# Substitutions in a minibinder against a Pseudomonas quinol monooxygenase

The starting design was an 88-residue helical minibinder, modelled against the helices and neighbouring strand of a Pseudomonas quinol monooxygenase.

Target: MPQPIYTVAHITAEPSSVKDVYEALLKAVEETRSEEGCLHYDLFRVLDNPANWTMLEAWQSEAALVKHTTGDAFRALSRAIEDKATIVVFRLAPVALNSGEHSTIRPSFWIGNGLP

Starting design: MSLREFLEKILKRMKKEASQFTGPLSTEEQNFISIIRYMEELLEEVDDPKEIIKEIIQALEGYLPQVKKKDKKLAKFTEKLIKELKKQ

The predicted pose of the binder on its target:
């Protein structure tokens, strides 16, 4: 069976466009969560920077992710934020944890901690 | 050359193009890599190379509008691949 694909997108809005970008991202959440193979599509506000958002995503397969990035919801979001925001995306895999249930050195995309 | 061998050459060319990406990847570059991984999956799981060609053309055509505005080099590469795939 295909393994889930995880992505994180960091969105930085131009200061004058923060409201427009936020509204576009909310619409993208609504439209994307109904797509086949979308396991998670969750929007987070970056607490220390009001122009910044993070989307945490999980997709059932590479096929699901490609259909998303070539589909209507993605295209609509891209059009809505054109020249209003920049996006940086990372494809992610979980890091296997050794024996340490009580001690972790791992990135956590679902639990935010302050940067050093 | 067989149709599967042709597709493997296409995949190799896509990977070579992606190997030239520098720094943090843009959305367009990351989405191109996702198509590469999808093509790898299709080559492993789908027996009929004509179905693989159909799926990859569809993915590249859906991708092209987003890349045309942002990365001319990658857009031209994508257009060339679509043209070559459609000749099969």
């Amino acid at each position: 069976m295909p393994q889930p694909i995880y992505t994180v997108a960091h969105i930085t809005a131009e200061p004058s466009s923060v409201k427009d970008v936020y509204e576009a991202l909310l619409k993208a959440v609504e439209e994307t969560r109904s797509e086949e193979g979308c396991l998670h599509y969750d929007l987070f506000r970056v607490l220390d920077n009001p122009a910044n958002w993070t989307m945490l995503e999980a997709w059932q397969s590479e096929a699901a992710l490609v259909k998303h990035t070539t589909g209507d919801a993605f295209r609509a979001l891209s059009r809505a934020i054109e020249d209003k925001a920049t996006i940086v995306v990372f494809r992610l895999a979980p890091v296997a944890l050794n024996s340490g249930e009580h001690s972790t050195i791992r990135p956590s995309f679902w639990i935010g901690n302050g940067l050093p | 050359m067989s149709l599967r061998e042709f597709l493997e050459k296409i995949l190799k060319r896509m990977k070579k193009e992606a190997s030239q990406f520098t720094g943090p990847l843009s959305t367009e570059e990351q989405n191109f890599i996702s198509i590469i991984r999808y093509m790898e999956e299709l080559l492993e799981e789908v027996d009929d190379p004509k179905e693989i060609i159909k799926e990859i053309i569809q993915a590249l055509e859906g991708y092209l509008p987003q890349v045309k505005k942002k990365d001319k080099k990658l857009a031209k590469f994508t257009e060339k691949l679509i043209k070559e795939l459609k000749k099969q």

Binder helix 2 supplied most of the interface. Its R37, Y38 and E41 gathered around target E62, I35 and N31 rested on target V66 and T69, and T27 and Q30 reached the target strand. From helix 3, Q66 hydrogen-bonded to the backbone of target T69, and K69 formed a salt bridge with target E82.

All structures and effects were computed, and none was confirmed by experiment. Each round altered the incumbent, the best binder design up to that point.

## Round 1: S34R

S34R enlarged a helix 2 serine that grazed target E62, L65, V66 and R91. The variant ranked far lower than the starting design. It could not be placed reliably on the target, possibly because arginine needed more room than the site offered.

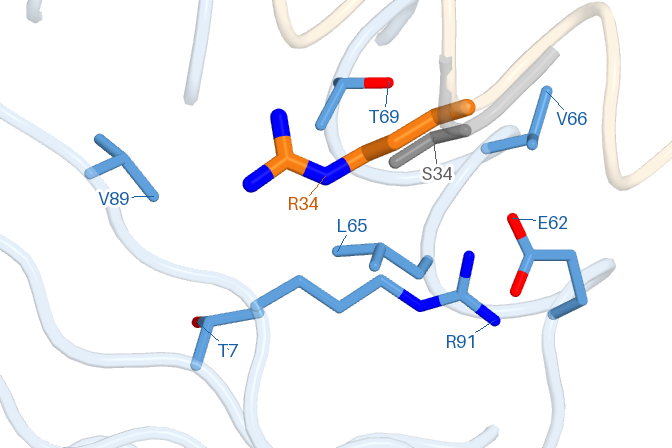
S34R with target T7, E62, L65, V66, T69, V89 and R91; close-ups show the old side chain in gray, the new in orange and target residues in blue. Each close-up shows one of several predicted models, with close polar atoms joined by dashes; the text counts only contacts that most of the models share.

## Round 2: R37Y and E41K

R37Y and E41K replaced two helix 2 residues lying against target E62, with R37 also near the positive target R91. Predicted affinity fell sharply. No dependable binding arrangement emerged, and this round alone could not separate the substitutions.

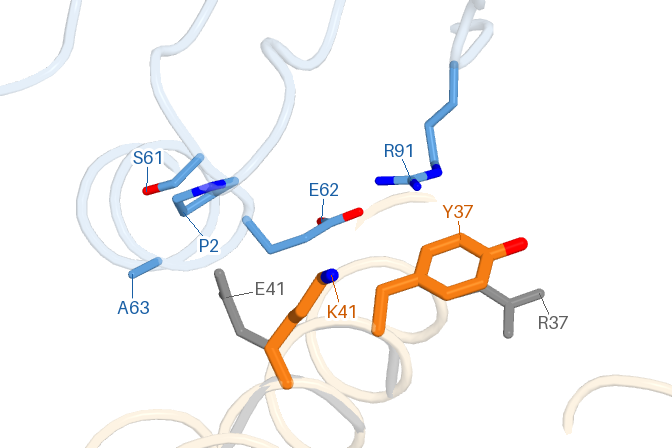
R37Y and E41K laid onto the earlier design's pose, with target P2, S61, E62, A63 and R91.

## Round 3: I33P

I33P changed a helix 2 residue in marginal contact with target R91. The predicted effect was negative. The binder's placement became uncertain, plausibly because proline disturbed the main interface helix.

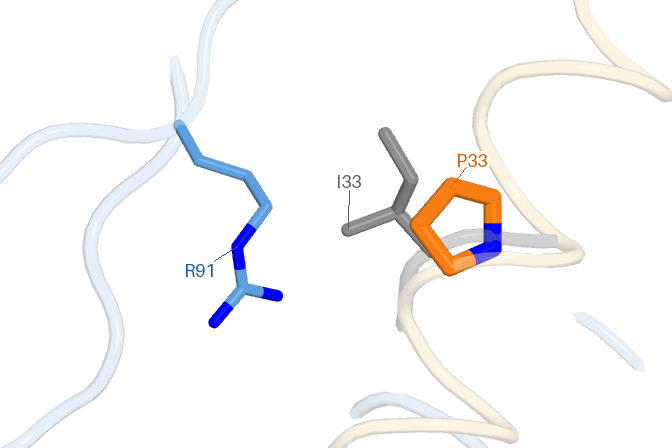
I33P with target R91.

## Round 4: R37Y

R37Y alone replaced the arginine beside target E62 and R91. This design ranked higher and became the incumbent. Y37 packed against both residues, while binder Q30 lost its contact with target R91. Tyrosine probably relieved repulsion between the arginines while supplying a broad packing surface. The loss in round 2 therefore pointed to E41K, alone or in combination.

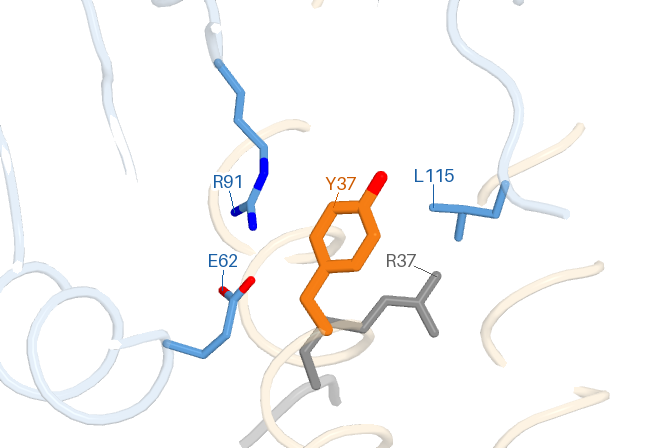
R37Y with target E62, R91 and L115.

## Round 5: Y38W and A59R

Y38W enlarged the ring covering target E62, A63 and V66, while A59R replaced a helix 3 alanine that skimmed target V66 and T70. The variant was expected to be a much weaker binder. It had no reliable pose, and either larger side chain might have crowded the interface.

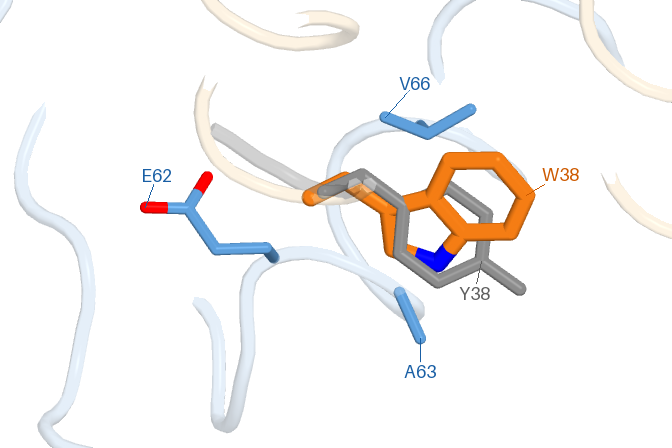
Y38W laid onto the earlier design's pose, with target E62, A63 and V66.

## Round 6: P65E

P65E replaced a helix 3 proline with no consistent target contact. Predicted affinity fell. Binder E65 gained a salt bridge with target R75, so the contacts did not explain the decline.

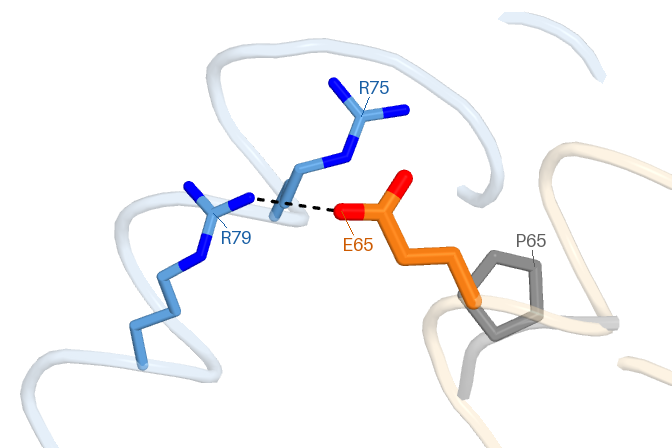
P65E with target R75 and R79.

## Round 7: L25P and K69R

L25P altered a loop residue that brushed target V89, and K69R exchanged the lysine paired with target E82. Predicted affinity rose greatly, and both substitutions joined R37Y in the incumbent.

The binder shifted on the target. Its P25 made a backbone-to-backbone hydrogen bond with target V89 and packed against target F90, while its P24 gained contact with target V88. Binder R69 kept the salt bridge to target E82, although it lay near the positive target R79. Proline restricts backbone motion and may have held the loop in a shape suited to the strand, but neither substitution was tested alone.

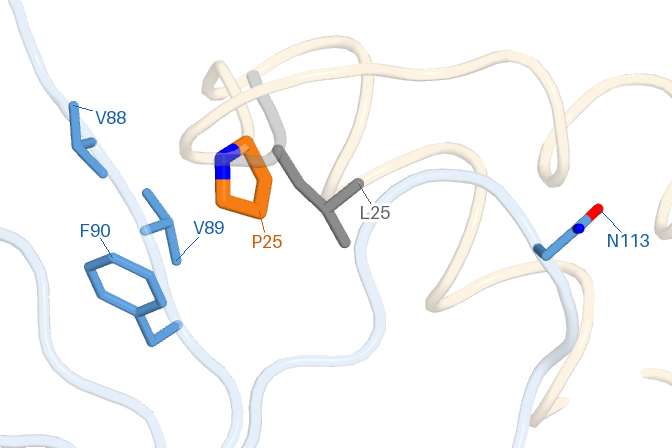
L25P with target V88, V89, F90 and N113.

## Round 8: S19Q and Y37D

S19Q changed a helix 1 residue without a steady target partner, and Y37D removed the ring lying on target E62 and R91. The pair ranked far below the incumbent. Q19 stayed unengaged. D37 formed a salt bridge with target R91 but brought negative charge against target E62, and binder Q30 lost a hydrogen bond to the target V89 backbone. Repulsion and the missing ring may have outweighed the new ion pair, though S19Q could have contributed.

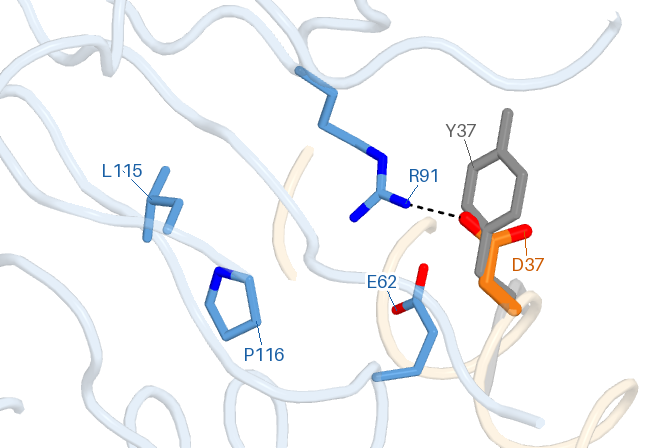
Y37D with target E62, R91, L115 and P116.

## Round 9: Y38L

Y38L replaced the tyrosine spanning target E62, A63 and V66. The result was expected to be a weaker binder. Leucine retained only target A63 and V66 in this model, and probably covered the patch less well than a flat ring.

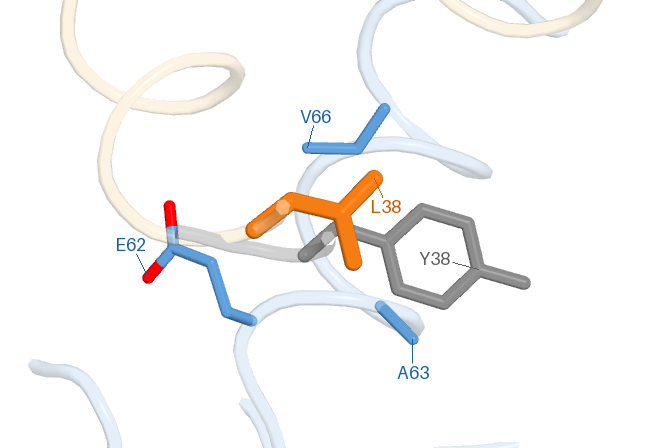
Y38L with target E62, A63 and V66.

## Round 10: Y37A

Y37A trimmed the side chain contacting target E62 and R91 to a methyl group. The variant ranked lower. Alanine still met target E62 but no longer packed against R91, suggesting that tyrosine contributed reach as well as neutrality.

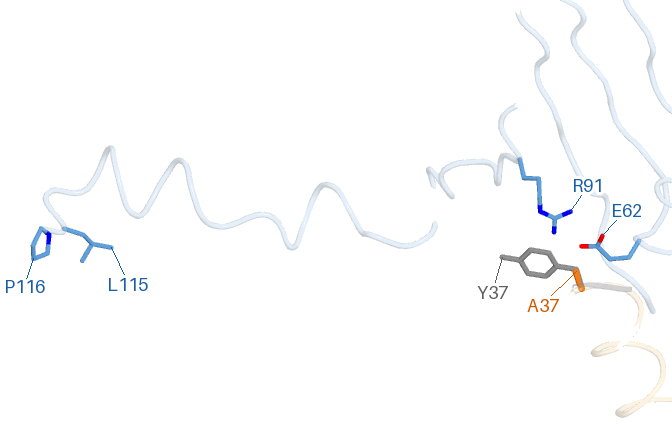
Y37A with target E62, R91, L115 and P116.

## Round 11: P24M

P24M replaced the loop proline resting on target V88 and F90. The predicted effect was negative. Methionine kept both contacts, and binder E41 gained a hydrogen bond to the target A63 backbone. The contacts thus offered no explanation, although the loop may have become more flexible.

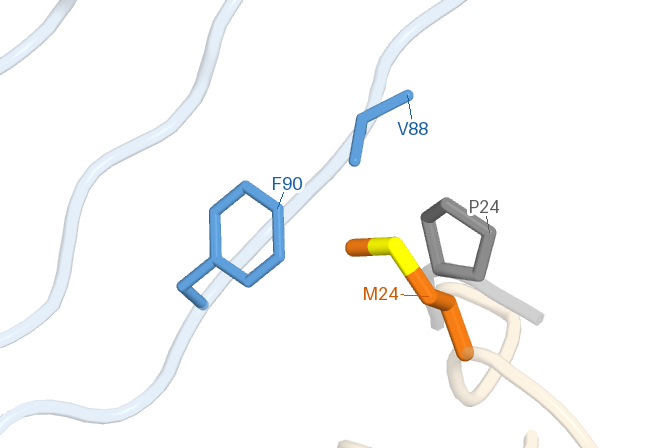
P24M with target V88 and F90.

## Round 12: K15Q and Y38L

K15Q changed a helix 1 lysine that grazed target L115, while Y38L again removed the ring over target E62, A63 and V66. Predicted affinity fell steeply. Q15 had no stable contact, and binder Q30 lost its hydrogen bond to the target V89 backbone. L38 kept all the tyrosine's partners, so losing target E62 was not a general explanation for leucine's results. The larger drop than in round 9 suggested an added cost from K15Q in this combination.

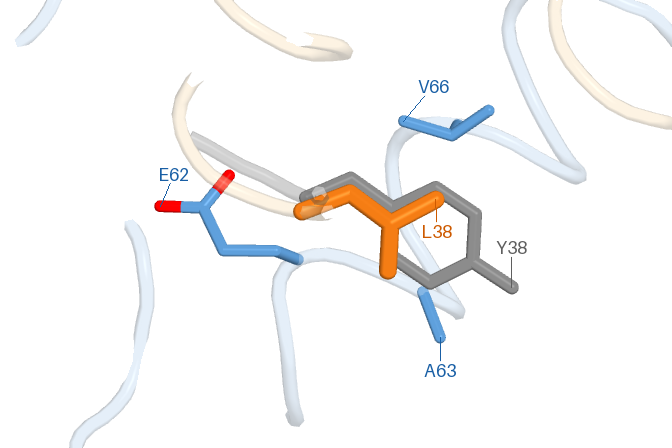
Y38L with target E62, A63 and V66.

## Round 13: Y38V and G62N

Y38V shortened the same tyrosine, and G62N added a side chain where helix 3 lightly met target T70 and R75. The design ranked far lower. Its position on the target was unresolved; valine's short reach and poor helix preference, or crowding by asparagine, could have been responsible.

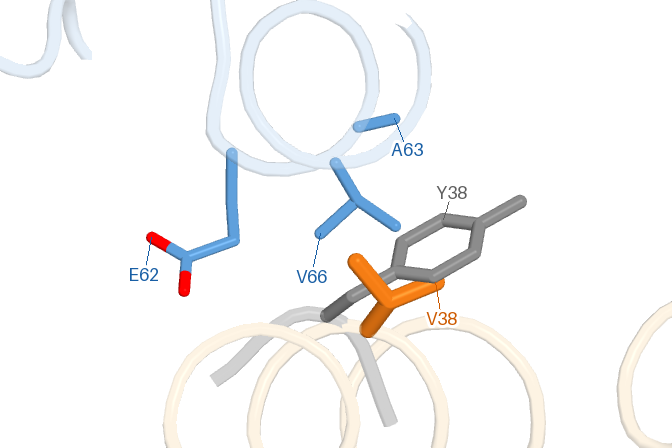
Y38V with target E62, A63 and V66.

## Round 14: Q58K

Q58K placed a positive charge at a helix 3 position lacking steady target contact. Predicted affinity was essentially unchanged, and the incumbent was retained. Lysine also found no partner, which probably accounted for the tolerance.

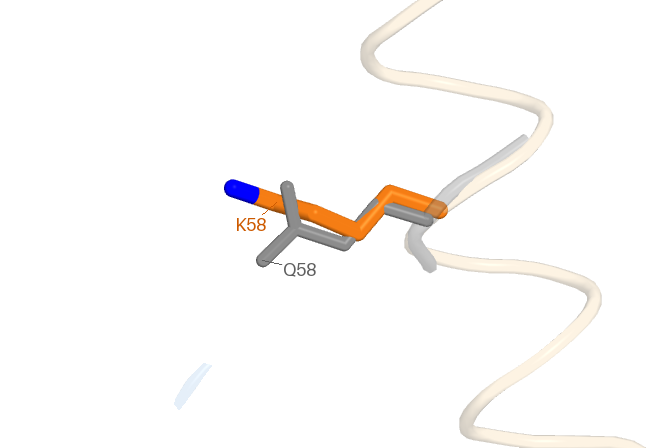
Q58K, with no target residue close enough to be drawn.

## Round 15: Y38L and P65E

Y38L and P65E together replaced the tyrosine on target E62, A63 and V66 and the unengaged helix 3 proline. The combination was expected to be a weaker binder. L38 kept those partners, while E65 lacked the salt bridge seen in round 6. Each substitution had ranked lower separately, so either could have contributed.

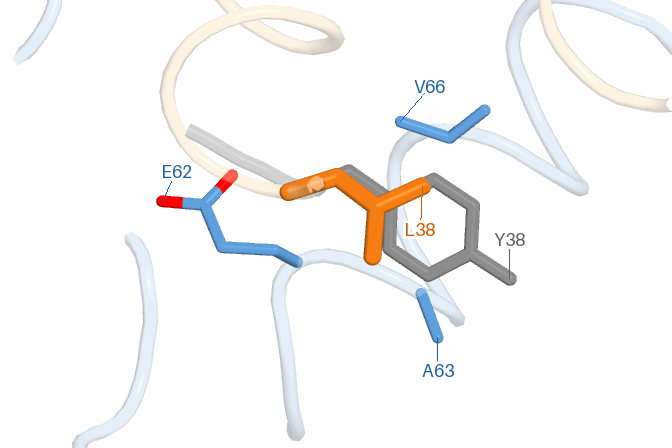
Y38L with target E62, A63 and V66.

## Round 16: S34R

S34R was repeated on the incumbent, where the serine now sat against target L65. The predicted effect was strongly negative. As in round 1, no trustworthy pose resulted, consistent with too little space for arginine in either arrangement.

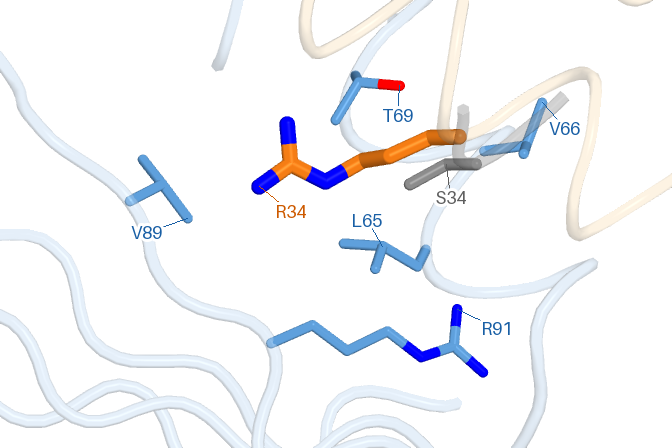
S34R with target L65, V66, T69, V89 and R91.

## Final design and target preferences

The round 7 design, carrying L25P, R37Y and K69R, was the best overall. It ranked far higher than the start, and its interface was predicted with confidence.

Final design: MSLREFLEKILKRMKKEASQFTGPPSTEEQNFISIIYYMEELLEEVDDPKEIIKEIIQALEGYLPQVKRKDKKLAKFTEKLIKELKKQ

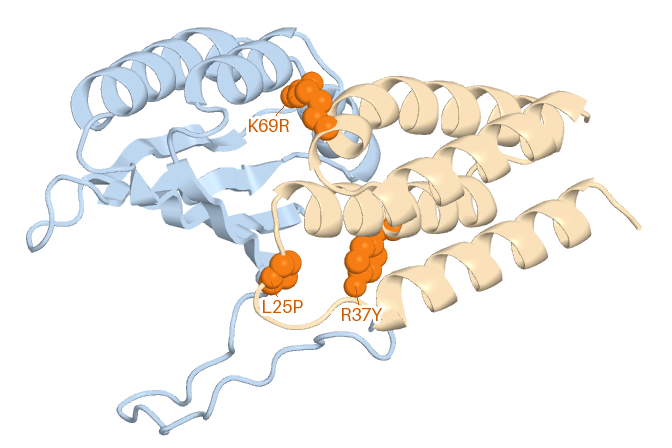
The final complex, with the target pale blue, the binder pale orange and side chains that differ from the start as orange spheres.

Along the target strand at V88 to F90, the predictions favored a binder loop with prolines at 24 and 25, accompanied by hydrogen bonds from binder P25 and Q30 to the target V89 backbone. On helix 2, they favored tyrosine at 37, a neutral ring spanning the opposite charges of target E62 and R91, and tyrosine at 38 over target E62, A63 and V66. Small S34 was preferred to arginine beside target L65. Binder T27, N31, I35, E41 and Q66, with R69 pairing with target E82, completed the interface, although their individual contributions were not isolated.

The predictions disfavored proline at binder position 33, methionine at 24, a charged or very short side chain at 37, and smaller aliphatic residues at 38. Charge reversal at 41 was also suspect. New salt bridges alone were a poor guide, since those from binder positions 37 and 65 both appeared in designs with lower predicted affinity.